# Designing a nanobody against a DUF3006 domain-containing protein

Target, a DUF3006 domain-containing protein: MVSDGTYTAVVDRFEGELAVLLLEADGETVDELVLDGEELPEAGRHVDAVLTVTLVDGETQEFAYEVDQTETRSERAQRRFDSLSQRLPTDEDGSDST

Starting nanobody, numbered sequentially along the chain: QVQLQESGGGLVQAGGSLRLSCAVSGISISSYNMYWYRQAPGKQRELVAIIFPNGKAGYADSAKGRFTISRDNTKNTVYLQMDNLKPEDTAVYYCNAKRIFQGYWGQGTQVTVSS

All structures and effects described here were computed by structure prediction, and real binding may differ.

## 1. I50→V, K56→N and F101→R

In the binder's CDR2, I50 lay against target L18 and V34, and K56 formed salt bridges with target D36 and E38. In CDR3, F101 nestled among target V2, Y7, L23, V30, D31 and L55, its backbone hydrogen-bonded to D31. The predicted outcome of I50→V, K56→N and F101→R for engagement of the target was a large loss. The binder could not be placed reliably, and no single mutation could be blamed.

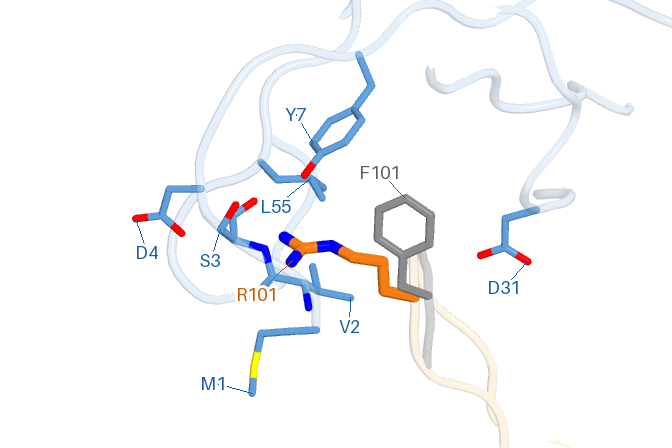
F101→R overlaid on the earlier pose near target V2, Y7, D31 and L55, with the old side chain gray, the new one orange and target residues blue. Each close-up shows one of several predicted models, with close polar atoms joined by dashes; a bond that most other predictions lack is treated as absent in the text.

## 2. F101→T

Next came F101→T alone, replacing the ring in that mostly nonpolar patch. The result was predicted to be a far looser binder than the running best, still the starting design. No dependable pose emerged. Threonine was probably too short and polar to cover the patch.

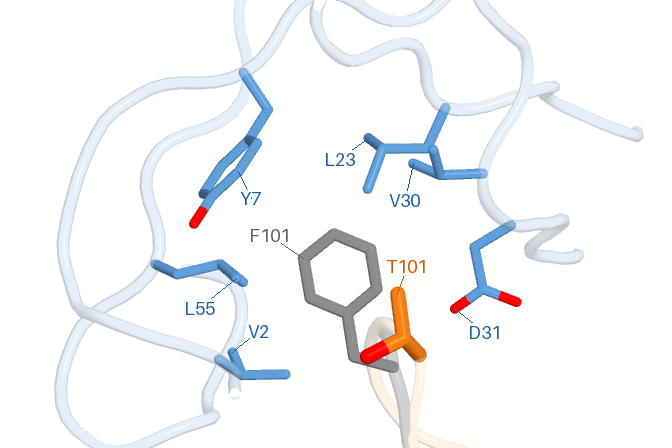
F101→T overlaid on the earlier pose, with target V2, Y7, L23, V30, D31 and L55.

## 3. N33→S, K56→S and I100→F

Binder N33, in CDR1, hydrogen-bonded to the backbone of target V34, K56 held its salt bridges, and I100 touched target L23, L33, V53 and L55. All told, the N33→S, K56→S and I100→F variant was expected to bind much more weakly. Its placement was uncertain. Lost charge pairing, a shortened hydrogen-bonding group or a crowding ring could each have contributed.

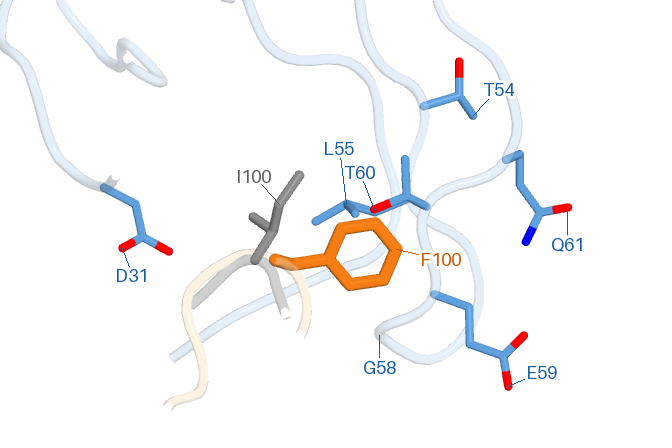
I100→F overlaid on the earlier pose, near target D31, L55, G58 and T60.

## 4. I50→Y, R99→Y and F101→Y

This design introduced I50→Y, R99→Y and F101→Y. Binder I50 and F101 occupied separate nonpolar patches, while R99 rested on target G58 and hydrogen-bonded to its backbone. The computed outcome for binding was a steep decline. Without a trustworthy pose, the tyrosines' effects could not be separated.

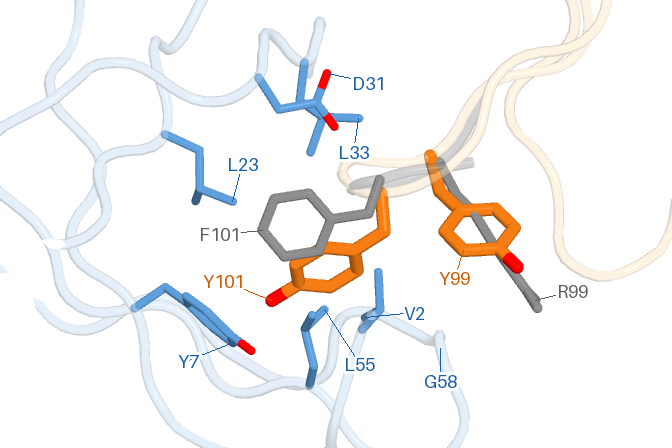
F101→Y and R99→Y overlaid on the earlier pose, near target V2, Y7, D31, L55 and G58.

## 5. F52→Y, N54→S and G103→S

Binder F52, in CDR2, spanned target L18, V34, L35 and D36. N54 only grazed target E39, and G103 had no lasting contact. With F52→Y, N54→S and G103→S, the binder was predicted to bind far less avidly than the running best. No clear binding mode was found. F52 had the most contact to lose, but the other mutations might have altered loop shape.

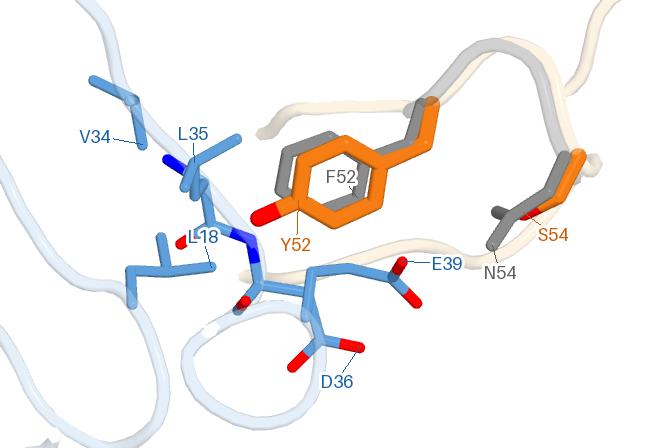
F52→Y and N54→S overlaid on the earlier pose, with target L18, V34, L35, D36 and E39.

## 6. F52→G

F52→G removed the ring covering target L18 and V34 to D36. The modelled outcome for engagement was a loss. Glycine kept no stable contact and the binder shifted. Its R99 lost the hydrogen bond to target G58, I100 left target V53, and F101 left target L55. The ring apparently helped position CDR3 as well as its own loop.

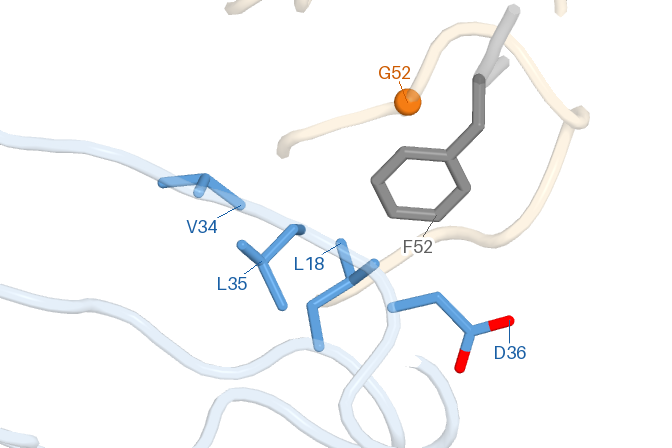
F52→G beside target L18, V34, L35 and D36.

## 7. K56→N

Here K56→N was evaluated alone, replacing the lysine paired with target D36 and E38. The resulting binder was predicted to be much looser than the running best, and its position was unresolved. Short, neutral asparagine cannot form salt bridges, suggesting that this acidic patch needed a positive partner. This mutation might by itself have accounted for design 1.

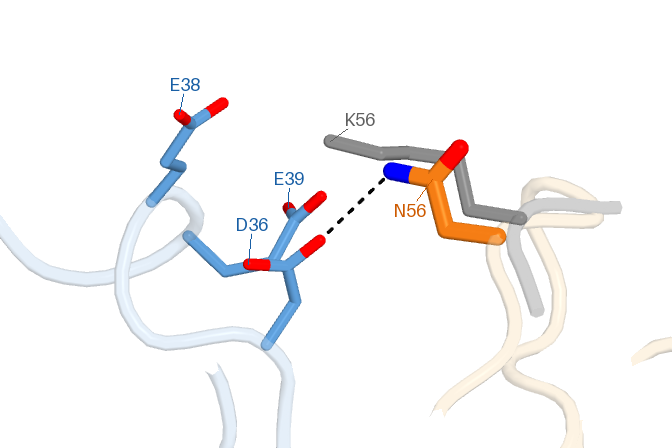
K56→N near target D36, E38 and E39.

## 8. F52→Y, I100→V and F101→Y

These mutations altered the binder's ring over target L18 and V34 and both CDR3 side chains touching target L23 and L55. Overall, the F52→Y, I100→V and F101→Y variant was expected to bind far more weakly. It had no convincing pose. Two added hydroxyls and a lost methyl may have spoiled close nonpolar packing, though none was isolated.

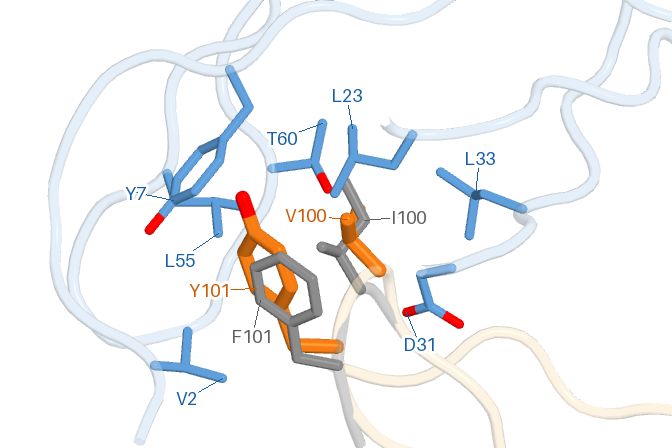
I100→V and F101→Y overlaid on the earlier pose, near target V2, Y7, L23, L33 and L55.

## 9. Y35→H, I50→K and F101→G

The binder received Y35→H, I50→K and F101→G. Y35, in CDR1, and I50 both touched target V34, while F101 covered the patch around target V2 and L23. The predicted outcome was a sharp decline. The complex could not be modelled with confidence. Placing a charge against nonpolar residues and deleting a large ring were both plausible causes.

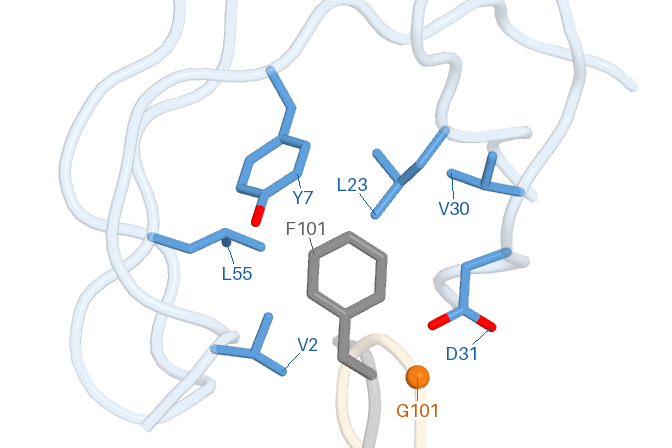
F101→G with target V2, Y7, L23, V30, D31 and L55.

## 10. F52→W, K98→H and F101→M

Binder F52 and F101 covered their nonpolar patches, and K98, in CDR3, formed a salt bridge with target D31. The binder with F52→W, K98→H and F101→M was expected to bind more avidly, and it became the running best.

W52 touched target L35, and H98 lay against and hydrogen-bonded to target D31. M101 contacted target V2 and V30 and kept the backbone bond to D31. Binder K56 traded target E38 for E39, framework K64 paired with target E17, and I100 reached target V2, while the hydrogen bonds from N33 and R99 disappeared. Keeping sizeable hydrophobic groups at 52 and 101 probably allowed this rearrangement, but the credit belonged to the three mutations jointly.

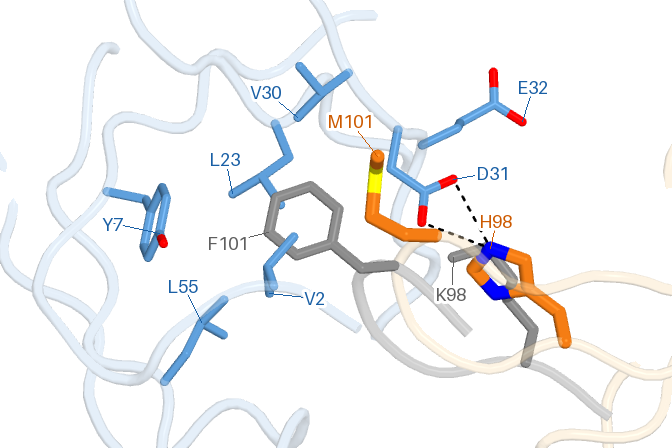
F101→M and K98→H near target V2, V30, D31 and E32.

## 11. G58→R, Y59→A and I100→T

Binder G58 and Y59, in CDR2, brushed target L18, and Y59 also skimmed target E15. I100 now touched target V2, L33 and L55. The computed outcome of G58→R, Y59→A and I100→T was a large loss of engagement. No reliable pose remained. Bulk at 58 or polarity at 100 could have been responsible, as could the missing ring at 59.

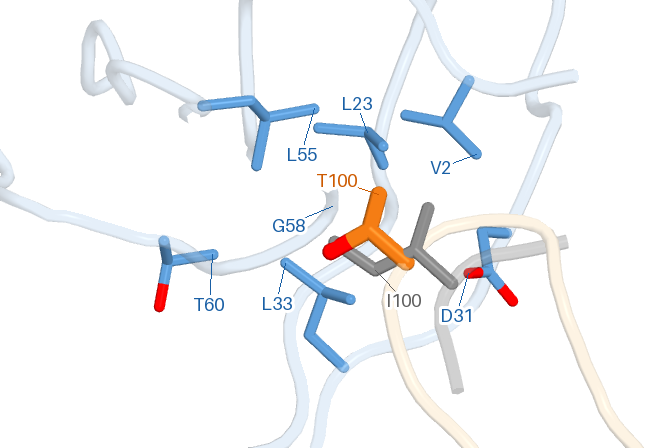
I100→T near target V2, L23, L33 and L55.

## 12. G58→L

G58→L gave a side chain to the binder glycine at the edge of target L18. The result was predicted to be a far looser binder than the running best. Leucine contacted target L18 and D36, but the salt bridge between binder K64 and target E17 vanished. The added bulk may have pushed this side of the binder out of place.

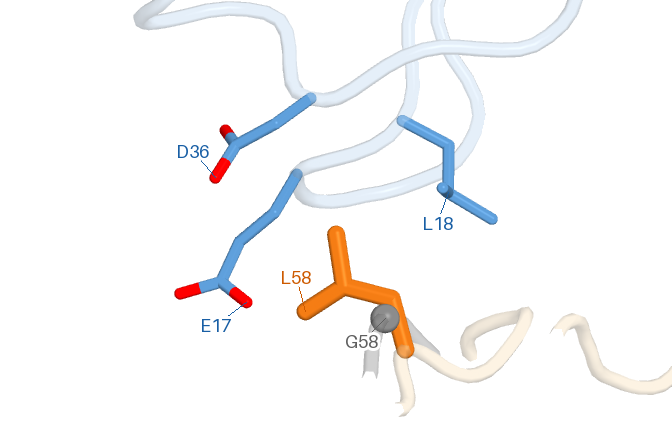
G58→L with target E17, L18 and D36.

## 13. I100→P

I100→P replaced the binder side chain touching target V2, L33 and L55. All told, the variant was modelled as binding about the same, and it was not carried forward. Proline kept target L33 and L55 and exchanged V2 for G58. Binder R99 also settled against target G58 and hydrogen-bonded to the backbone of D57. A compact nonpolar residue seemed adequate here.

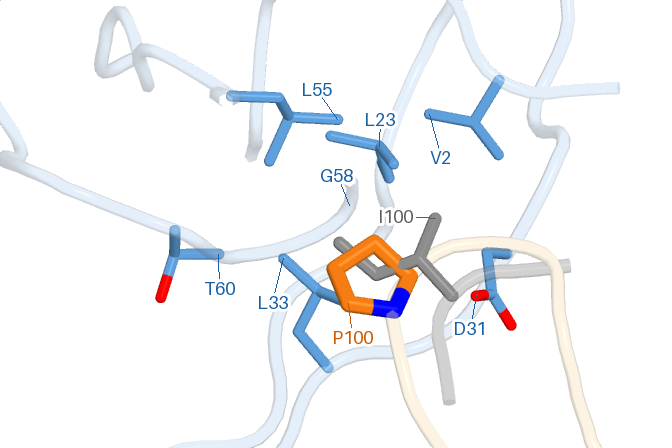
I100→P near target V2, L33, L55 and G58.

## 14. P53→K

The next mutation was P53→K, at a CDR2 position with no persistent target contact. The predicted outcome for binding was an improvement, making this the running best. K53 formed a salt bridge with target E59, and binder W52 gained contact with target L18. The lysine probably helped by reaching a free carboxylate, though removing proline may also have relaxed the loop.

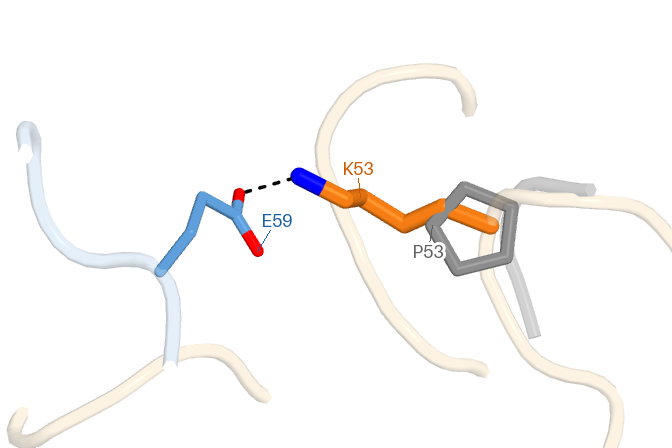
P53→K with target E59.

## 15. S31→I

Binder S31, in CDR1, had touched target E59 in the starting design but no longer did so consistently. With S31→I, the binder was expected to bind about as avidly as the running best, which was retained. Isoleucine found no regular partner either, which likely explained the lack of effect.

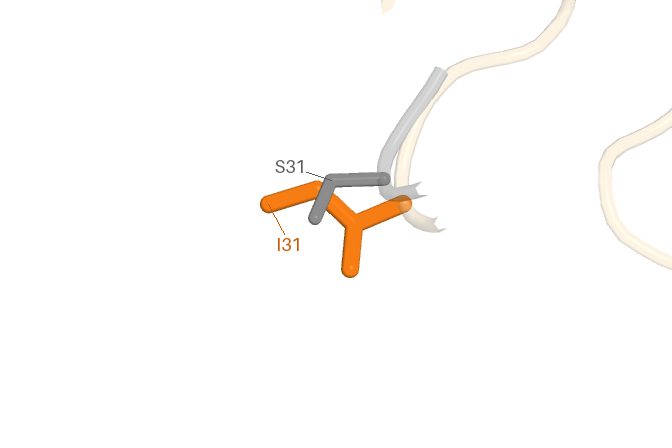
S31→I, with no target residue close enough to be drawn.

## 16. G58→T

G58→T again replaced the binder glycine bordering target L18. The modelled outcome for engagement was a large loss. Threonine met L18, and binder Y35, H98 and I100 gained contacts with target V34, L33 and V53, respectively. However, binder L47 and I50 came away from V34, and W52 lost a hydrogen bond to its backbone. As with leucine, a side chain here seemed to displace more valuable interactions.

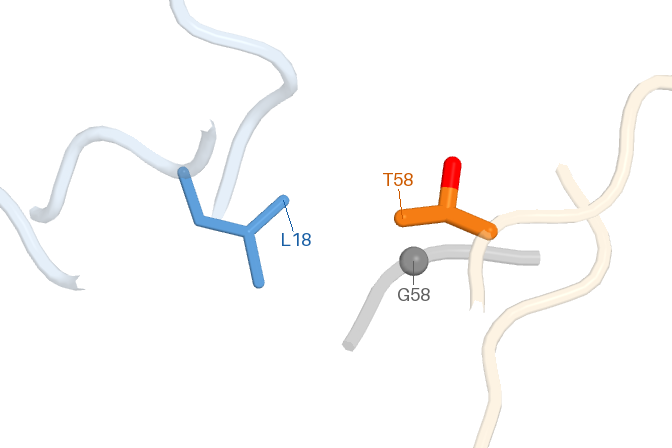
G58→T with target L18.

## 17. W52→M

Binder W52 covered target L18, L35 and D36 and hydrogen-bonded to the backbone of V34. When W52→M was evaluated, the resulting binder was predicted to be much looser than the running best. Methionine retained only L35. Hydrophobicity alone appeared insufficient, since methionine lacks the indole's broad face and NH donor.

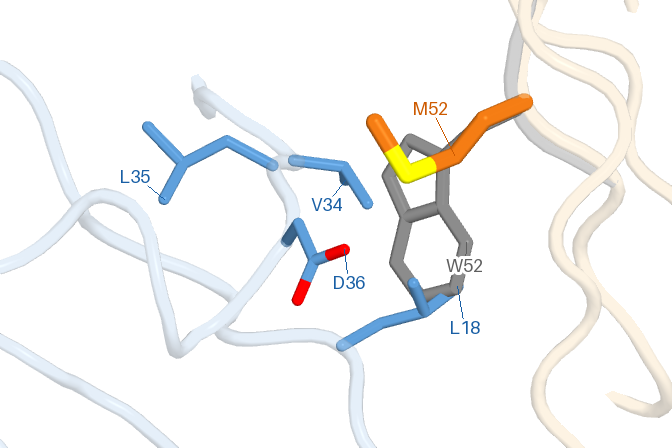
W52→M with target L18, V34, L35 and D36, the old binder overlaid on the new pose.

## 18. I100→Q

I100→Q put an amide where the binder met target V2, L33 and L55. On balance, the variant was expected to bind far more weakly. Glutamine touched target V2, L55 and G58 and hydrogen-bonded to Y7 and the backbone of S3. It lost target L33, however, and binder H98 stopped resting against target D31. The new bonds probably failed to repay the cost of burying a polar group.

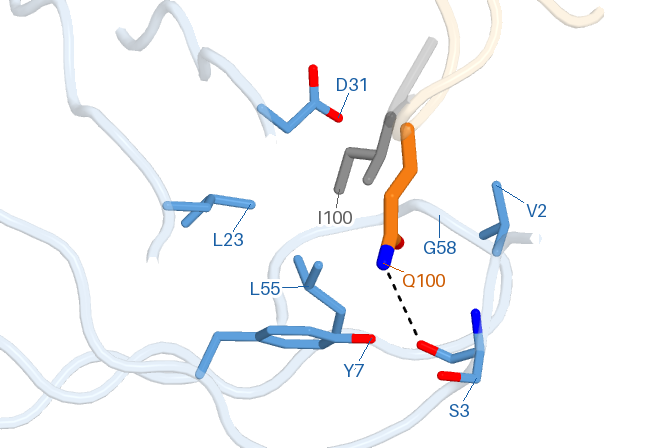
I100→Q near target V2, S3, Y7, L55 and G58.

## 19. Y35→S

The mutation Y35→S shortened the binder side chain lying against target V34. The computed outcome for binding was an improvement, and the mutation was kept. Serine made no lasting contact, and binder I100 lost target L33, so the contacts did not explain the gain. Relief of crowding was one possibility.

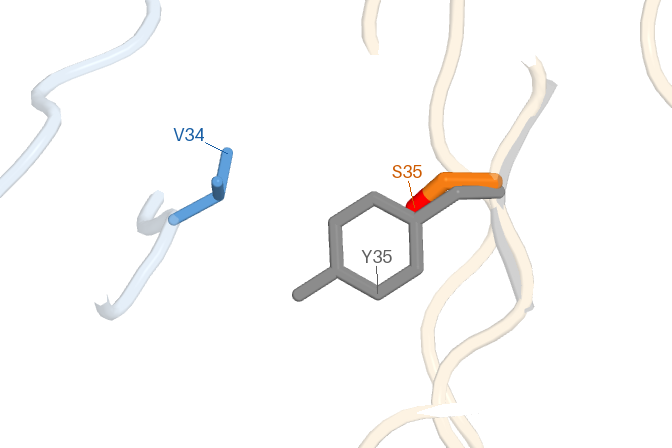
Y35→S beside target V34.

## What the target wants from a binder

The best design overall was design 19, carrying Y35→S, F52→W, P53→K, K98→H and F101→M. It had a confidently modelled interface and was predicted to bind far better than the starting nanobody.

Final sequence: QVQLQESGGGLVQAGGSLRLSCAVSGISISSYNMSWYRQAPGKQRELVAIIWKNGKAGYADSAKGRFTISRDNTKNTVYLQMDNLKPEDTAVYYCNAHRIMQGYWGQGTQVTVSS

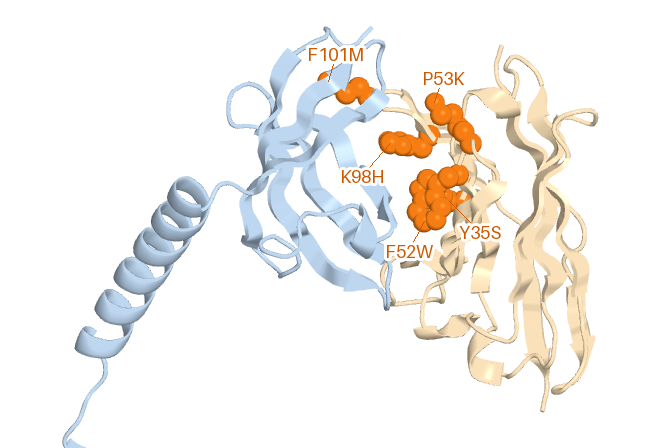
The final complex, with the target pale blue, the binder pale orange and side chains that differ from the start as orange spheres.

The predictions favored covering two nonpolar patches. At target L18 and V34, binder L47 and I50 sat alongside a large aromatic at 52, where tryptophan also hydrogen-bonded to the target backbone. At target V2, V30 and L55, they favored isoleucine or proline at binder position 100 and a sizeable hydrophobic residue, methionine or phenylalanine, at 101.

Around these patches, the predictions favored partners for the target's acidic residues. Binder K53 paired with E59, K56 with D36 and K64 with E17, while H98 and the backbone of residue 101 hydrogen-bonded to D31. Serine was preferred to tyrosine at binder position 35.

The changes they disfavored were removing the ring at 52, neutralizing K56, placing polar side chains at 100 or 101, and replacing glycine at 58, even when the replacement made new contacts.